# Fitting a nanobody to a DUF4160 domain

A site that combines helix, strand and loop poses a mixed chemical problem: a binder must cover nonpolar side chains while giving nearby charges and backbone groups something to pair with. The target here was a DUF4160 domain-containing protein from Pseudomonadota, possibly one domain of a longer chain, and the binder was a 124-residue nanobody.

Target sequence: MVTTARFDDVRVVIYSNDHRPCHVHVMNWEHEAVFHLRCPEGPPQLRINYGFTYRRLKLLCALLTEDLAYQCQQWKEIHGDFD

Starting nanobody: DVQLVESGGGLVQPGGSLRLSCAYSGSDPDVYFMDWYRQAPGKERELVAGIFAFENAGADSTNYADSVKGRFTISRDSAKNTVYLQMNSLKPEDTAVYYCNAFWFSEYGITYYWGQGTQVTVSS

Predicted complex (target, then binder):
Amino acid sequence: MVTTARFDDVRVVIYSNDHRPCHVHVMNWEHEAVFHLRCPEGPPQLRINYGFTYRRLKLLCALLTEDLAYQCQQWKEIHGDFD
Amino acid sequence: DVQLVESGGGLVQPGGSLRLSCAYSGSDPDVYFMDWYRQAPGKERELVAGIFAFENAGADSTNYADSVKGRFTISRDSAKNTVYLQMNSLKPEDTAVYYCNAFWFSEYGITYYWGQGTQVTVSS
Repeated sequence: MVTTARFDDVRVVIYSNDHRPCHVHVMNWEHEAVFHLRCPEGPPQLRINYGFTYRRLKLLCALLTEDLAYQCQQWKEIHGDFD
Repeated sequence: DVQLVESGGGLVQPGGSLRLSCAYSGSDPDVYFMDWYRQAPGKERELVAGIFAFENAGADSTNYADSVKGRFTISRDSAKNTVYLQMNSLKPEDTAVYYCNAFWFSEYGITYYWGQGTQVTVSS
């Protein structure tokens, strides 16, 4: 498990034992969402949401889009390829 | 730039239905959020419904205000570059100018676009 970013109360995490396609988990104390990164071009696509509001998901998607190059690099360092 | 054109507003009796359309056109990249907002005279603009514009749009990508849940349905037709708001069981409280809003992602940043609005009037 690698924390690749933090936004307020939220962590962005890549699990080393996960599988493709390239994705991140975004989580806080109570909530979790999974975004398919669609590396390298993106944009990130919401796959699963557990508890985040629509407004929070829009913000999280925007933040991931702006950080996409770094997140895709971290995925590739952990898993070797995007697919 | 993205251009948004709303249509489908009008005058309808309580209990009636209307279907609003928001057609979008413009440059790349693709539109990624499409929201409907409404604003009644003297009130703040409020979110009515929203949809993520995914390639593979699952049921997990829609949102509704509590006041319209079960009555309004947002949908999209990516082949026509159009988002719809189906409004059923309309009430006088639904009277407002309805705006579509696009949240556009690109490798160059984030952009908002607003339509000019379409009037919906629910009156007996």

All structures and changes in binding came from computation, and none was measured. Numbering runs sequentially along each chain rather than following an antibody scheme. Every mutation was made in the nanobody, on the best design so far, called the reference. The first reference was the starting sequence, which could not be placed reliably on the target.

1. F33E, in CDR1, reduced predicted binding. It exchanged an aromatic ring for a carboxylate, but neither design had a dependable pose, so no contact could explain the difference. F33 stayed.

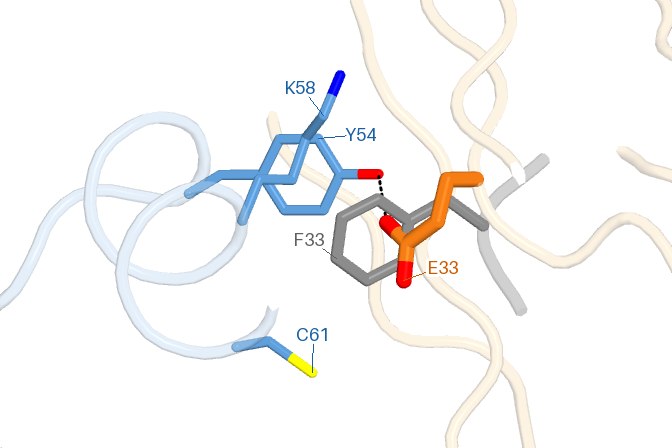
F33E near target Y54, K58 and C61, with the old side chain gray, the new one orange and target residues blue. Throughout, dashed lines are the polar contacts of just the one model drawn; the discussion ignores those that don't recur across predictions.

2. With P29R/F103P/S106T, the modelled interface improved, and this mutant became the reference. A defined pose emerged, in which R29 of CDR1 hydrogen-bonded to the backbone of target loop residue E41. In CDR3, T106 only grazed target T65, and P103 made no consistent contact. Proline may have helped by restricting the loop's shape, but the three contributions could not be separated.

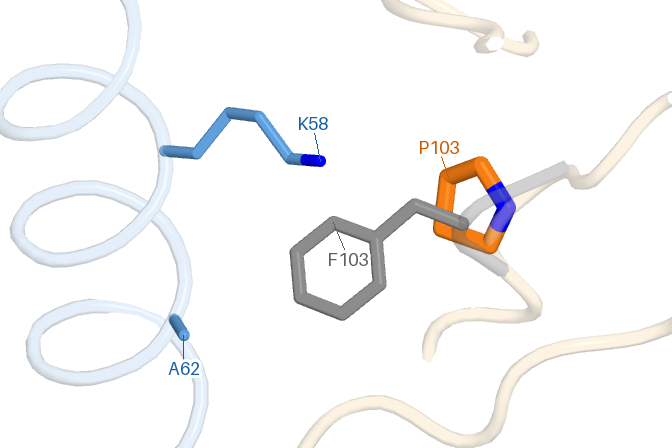
F103P with target K58 and A62.

3. F52Y/G109W weakened the modelled interaction and was dropped. In the reference, F52 of CDR2 lay against target L46, Y54, L57, K58 and C61, a largely nonpolar patch between strand and helix, while G109 of CDR3 skimmed target T65 and E66. The mutant had no reliable pose. Either a hydroxyl in that patch or an indole in place of glycine could have been responsible.

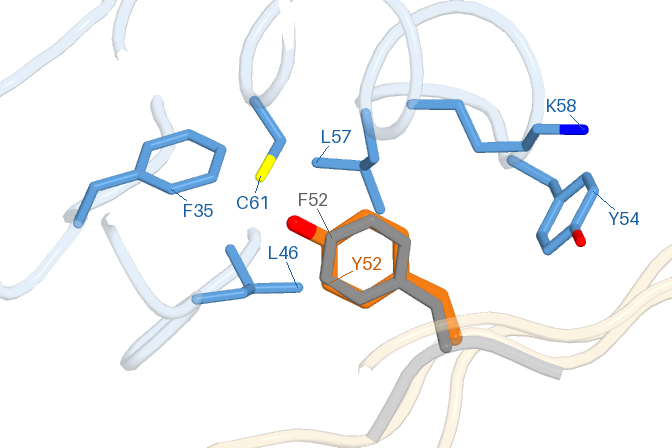
F52Y with target F35, L46, Y54, L57, K58 and C61.

4. F54A, in CDR2, was expected to enhance affinity greatly, and it was carried forward. The phenylalanine had packed against target L46. Alanine kept that contact and added a hydrogen bond from its backbone to target Q45, while nanobody Y32 gained packing on target P44. Removing the ring probably let the loop settle closer to the target strand.

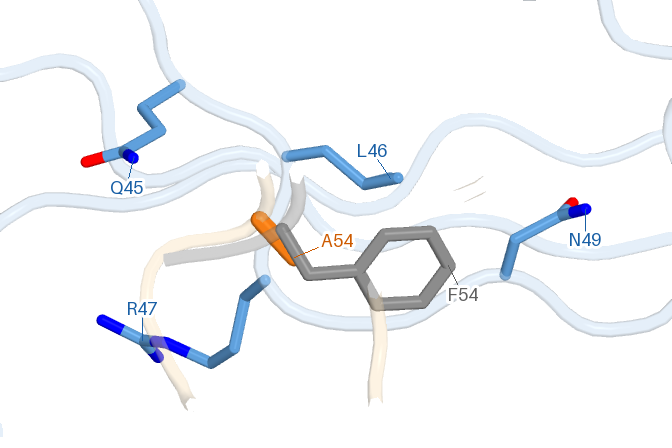
F54A with target Q45, L46, R47 and N49.

5. Computed binding went down with I51V, so I51 was retained. Both residues made a backbone hydrogen bond from CDR2 to target Y54, but nanobody F105, over in CDR3, lost its packing on target T65. The local contacts did not explain this; the missing carbon may have helped support the loops.

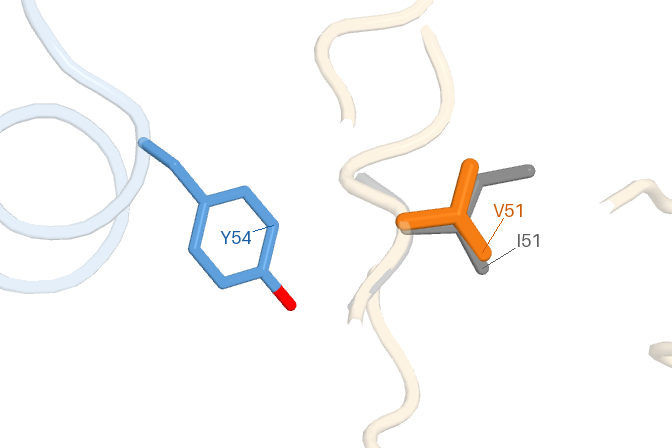
I51V with target Y54.

6. A53N caused the modelled interface to deteriorate and was not kept. The backbone of A53, in CDR2, had hydrogen-bonded to target Q45, whereas asparagine merely brushed target L46. The larger, polar side chain seemed to disturb the backbone's approach without making a bond of its own.

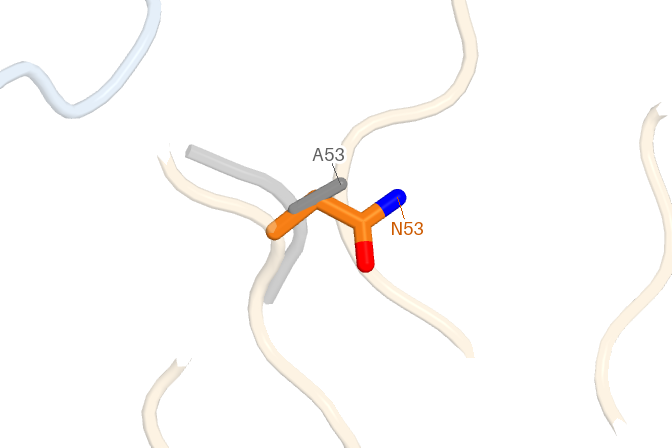
A53N, with no target residue close enough to be drawn.

7. G50P/F52Y/T106Y sharply reduced predicted binding and was discarded. P50, in CDR2, packed on target Y54, which glycine had hardly reached. Y52 hydrogen-bonded to target N49 but lost contact with F35 and C61, and Y106 stayed as marginal as threonine. The pose shifted: contacts appeared with target P43, Y54 and L57, but nanobody D30 lost its salt bridge to target R38, and Y32 came off target R38 and P43. That rearrangement could not be assigned to one mutation.

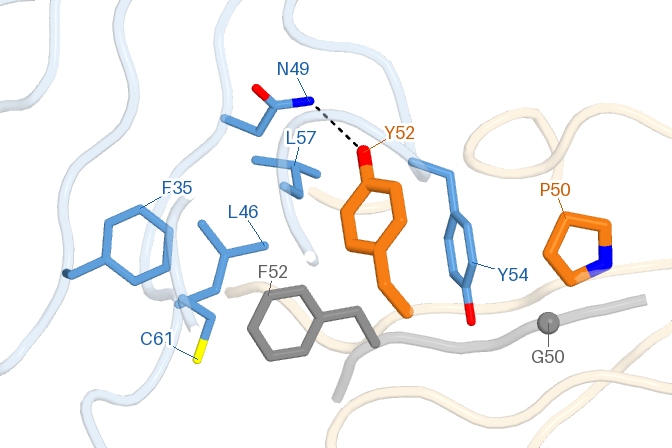
F52Y and G50P with target F35, L46, N49, Y54, L57 and C61.

8. G50E made the modelled interaction much weaker, and glycine stayed. Glutamate packed on target Y54, and nanobody F33 and F105 gained contacts with target L57 and K58, respectively. However, target Y54 lost both its hydrogen bond to the nanobody's I51 backbone and its packing against framework N63. The absence of a side chain at position 50 probably left room for that tyrosine to seat.

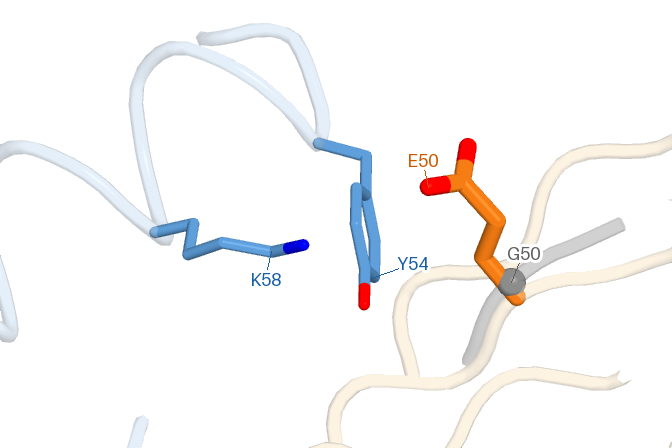
G50E with target Y54 and K58.

9. Predicted binding improved with D30Y/F105L, which became the reference. In CDR1, Y30 gave up the aspartate's salt bridge to target R38 and only lightly touched P43. In CDR3, leucine kept the phenylalanine's contact with target T65 but traded C61 and A62 for P43, on which nanobody V31 now packed too. Better nonpolar cover of that proline may have outweighed the lost ion pair, though neither mutation was tested alone.

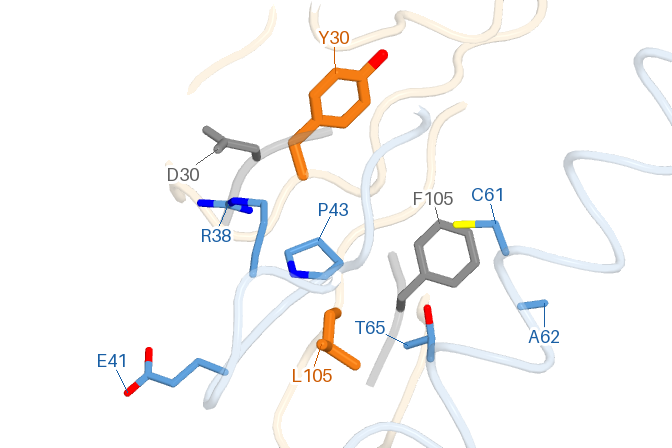
F105L and D30Y with target R38, E41, P43, C61, A62 and T65.

10. A54Q was expected to reduce affinity and was set aside. Glutamine reached target R47 and I48, abandoning alanine's packing on L46 and its backbone bond to Q45. Nanobody A53 also lost its bond to target Q45, and E55 its packing on target H36. Like the original phenylalanine, a long side chain here seemed to keep CDR2 from lying snugly along the strand.

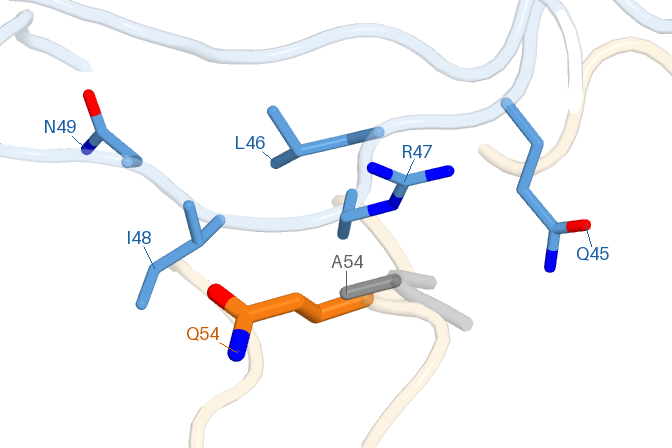
A54Q with target Q45, L46, R47, I48 and N49.

11. F52I raised computed binding and was adopted. Isoleucine kept the contacts with target L46, Y54, L57 and K58 but relinquished C61, which nanobody F33 took over. Nanobody I110, in CDR3, also gained packing on target E66. The patch did not require a ring, and a compact, branched side chain plausibly let neighboring residues close in.

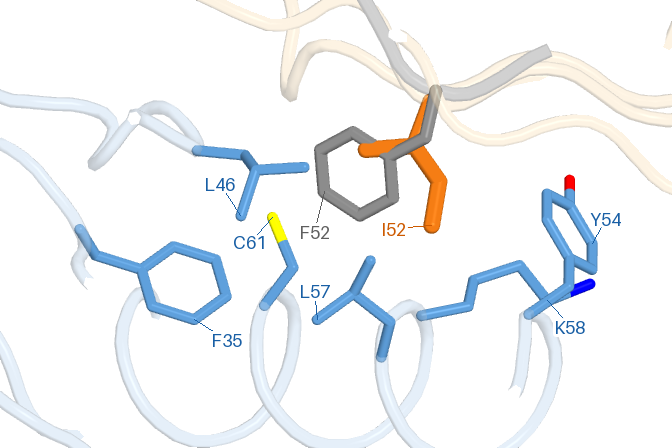
F52I with target F35, L46, Y54, L57, K58 and C61.

12. With R29A/Y32T/E55A, the modelled interface deteriorated badly, and the reference stood. A29 lost the bond to the target E41 backbone. Y32, in CDR1, had hydrogen-bonded to target R38 and packed on R38, P43, P44 and Q45; threonine reached only P43 and C61. A55, in CDR2, kept the backbone pairing with target L46 and packing on Q45, but lacked glutamate's hydrogen bond to H36 and salt bridge to R47. Gains at nanobody Y30 and I110 came with losses at V31 and A53. With three polar anchors removed together, their individual worth remained uncertain.

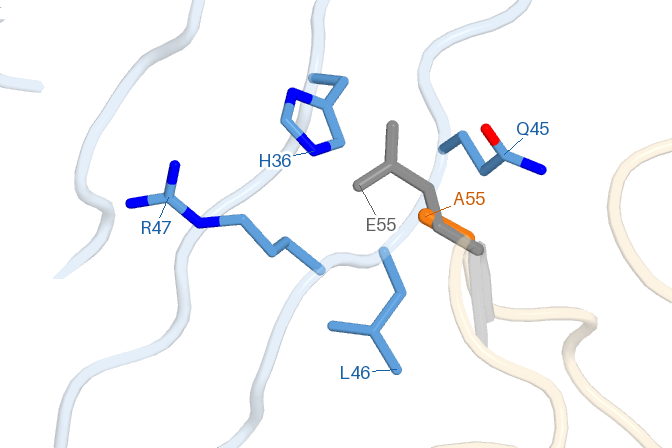
E55A with target H36, Q45, L46 and R47.

13. Y30I/A54L lowered computed binding steeply and was rejected. I30 was as peripheral as tyrosine, just brushing target R38 and P43. L54 still packed on target L46 but lost the backbone bond to Q45, and nanobody V31 came off target P43. This fitted a preference for a small residue at nanobody position 54, although Y30I may have contributed.

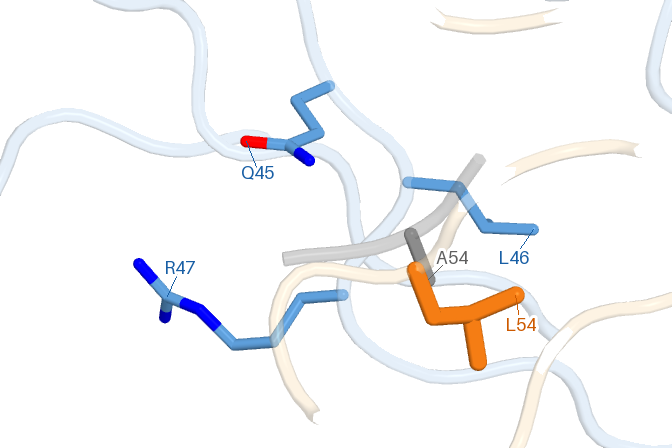
A54L with target Q45, L46 and R47.

14. For Y32K/G50M/L105Y, predicted binding was greatly reduced, and the mutant was dropped. No trustworthy pose remained. Judging from the reference, lysine could have put a positive charge near target R38, methionine could have crowded target Y54, and tyrosine could have been too large where leucine met target P43 and T65.

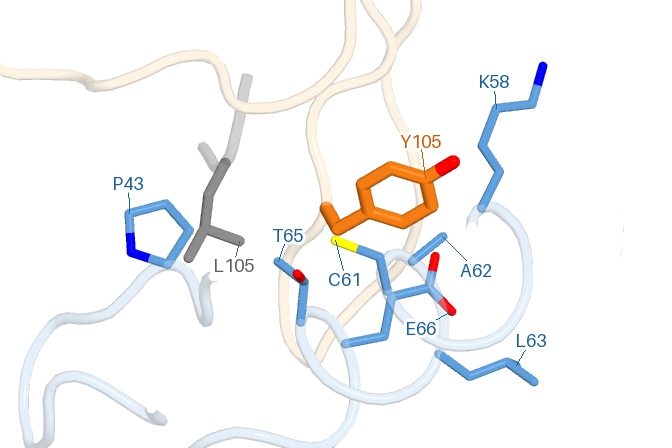
L105Y, superimposed on the reference pose, with target P43, K58, C61, A62, L63, T65 and E66.

15. The modelled interaction became far weaker with F33R/G50L/E55N, which was not retained. This mutant could not be placed reliably either. Arginine replaced a ring that had packed on target K58 and C61, leucine added bulk beside target Y54, and asparagine removed the charge that had paired with target R47. Any of these might have been costly.

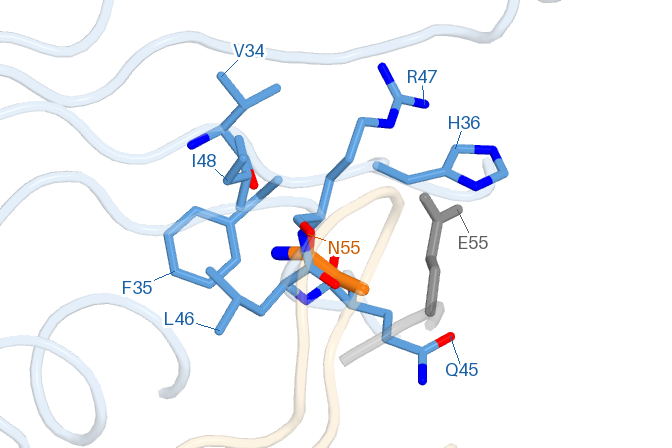
E55N, superimposed on the reference pose, with target V34, F35, H36, Q45, L46, R47 and I48.

16. Y32Q sent computed binding down, so tyrosine stayed. Glutamine packed on target P43 and C61 but lost R38, P44 and Q45. Nanobody E55 gained packing on target R47, while V31 lost target P43 and A53 its bond to target Q45. This single mutation suggested that polarity alone was insufficient: tyrosine offered both a broad face for the prolines and a hydroxyl within reach of the arginine.

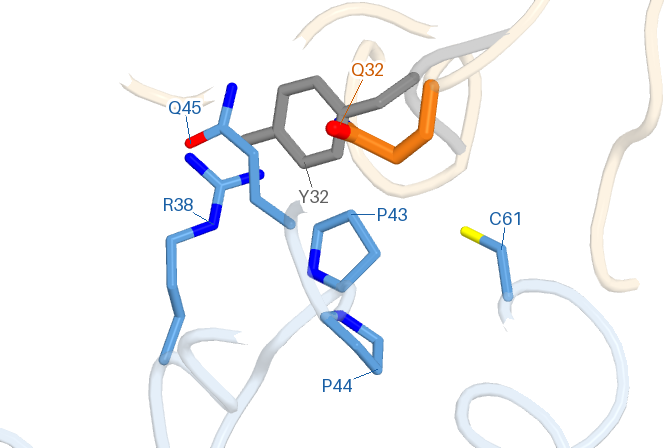
Y32Q with target R38, P43, P44, Q45 and C61.

17. Y32S/I51Q/A53E was expected to reduce affinity substantially and was discarded. Serine replaced tyrosine's contacts with a hydrogen bond to the target P44 backbone and packing on C61. Q51 kept the backbone bond to target Y54. E53 exchanged the bond to target Q45 for a salt bridge to R38 and backbone pairing with L46. Meanwhile, nanobody V31 moved from target P43 to C61 and A62, F33 left target C61, and I52 left target L46. The new polar bonds apparently did not repay the disrupted packing.

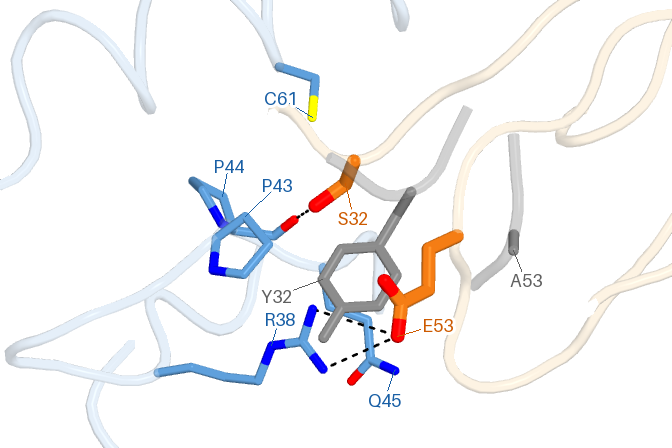
Y32S and A53E with target R38, P43, P44, Q45 and C61.

18. The modelled interface deteriorated with Y32K/I52L/I110T, leaving the reference unchanged. K32 packed on target P43 and Q45 but brought its positive charge close to R38. L52 lost isoleucine's contact with target K58. I110 had covered target A62, T65 and E66, whereas threonine scarcely met A62. Contacts from nanobody R29, V31 and A53 also disappeared. Repulsion and thinner helix packing were both plausible causes.

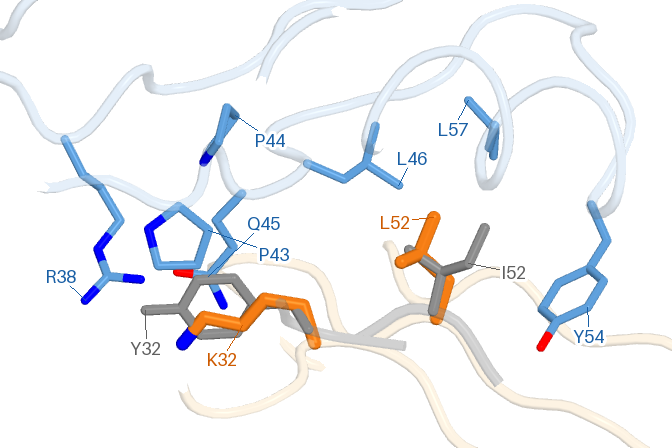
Y32K and I52L with target R38, P43, P44, Q45, L46, Y54 and L57.

19. D35G greatly reduced predicted binding and was not kept. The aspartate, in CDR1, had hydrogen-bonded to target Y54 and formed a salt bridge with K58. With glycine, no dependable pose remained, suggesting that this carboxylate was a major anchor on the helix, although added backbone flexibility may also have mattered.

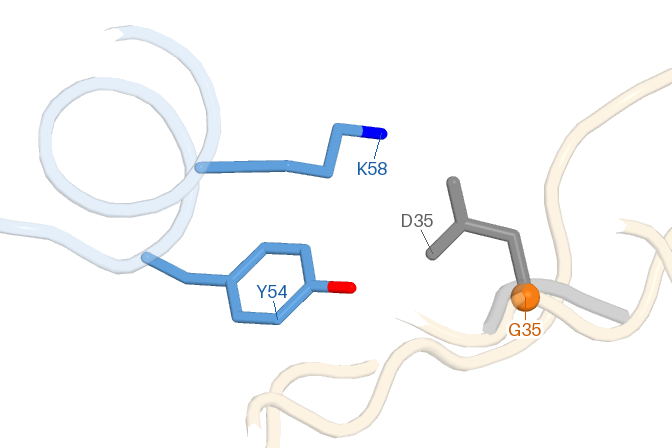
D35G, superimposed on the reference pose, with target Y54 and K58.

The best design overall was mutant 11, carrying P29R/D30Y/F52I/F54A/F103P/F105L/S106T. Its predicted binding was far better than that of the start, and its interface was modelled with confidence.

Final nanobody: DVQLVESGGGLVQPGGSLRLSCAYSGSDRYVYFMDWYRQAPGKERELVAGIIAAENAGADSTNYADSVKGRFTISRDSAKNTVYLQMNSLKPEDTAVYYCNAPWLTEYGITYYWGQGTQVTVSS

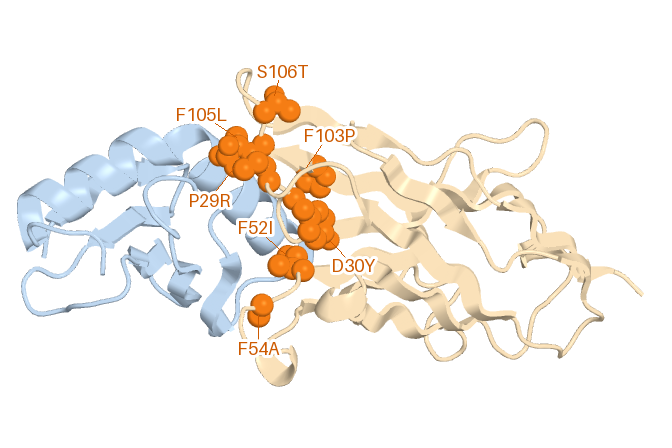
The whole final complex, with the target pale blue, the nanobody pale orange and side chains that differ from the start as orange spheres.

Along the target strand, the predictions favored a close-lying CDR2. Alanines at nanobody positions 53 and 54 allowed backbone bonds to target Q45, and E55 engaged target H36, L46 and R47, though it was never mutated alone. On the helix, they favored an acidic D35 facing target Y54 and K58, a compact hydrophobic I52 against target L46, Y54, L57 and K58, and retention of G50, I51 and F33. At the target's loop, they favored the ring and hydroxyl of nanobody Y32 across R38, P43 and P44. With less direct evidence, nanobody R29 held the target E41 backbone, while nonpolar V31, L105 and I110 covered target P43 and the helix from A62 to E66.

The predictions argued against any of the side chains tried at nanobody position 50, bulk at 53 or 54, a charge at 33, and loss of Y32 or D35. New hydrogen bonds and salt bridges were poor bargains when they came with displacement of this close fit.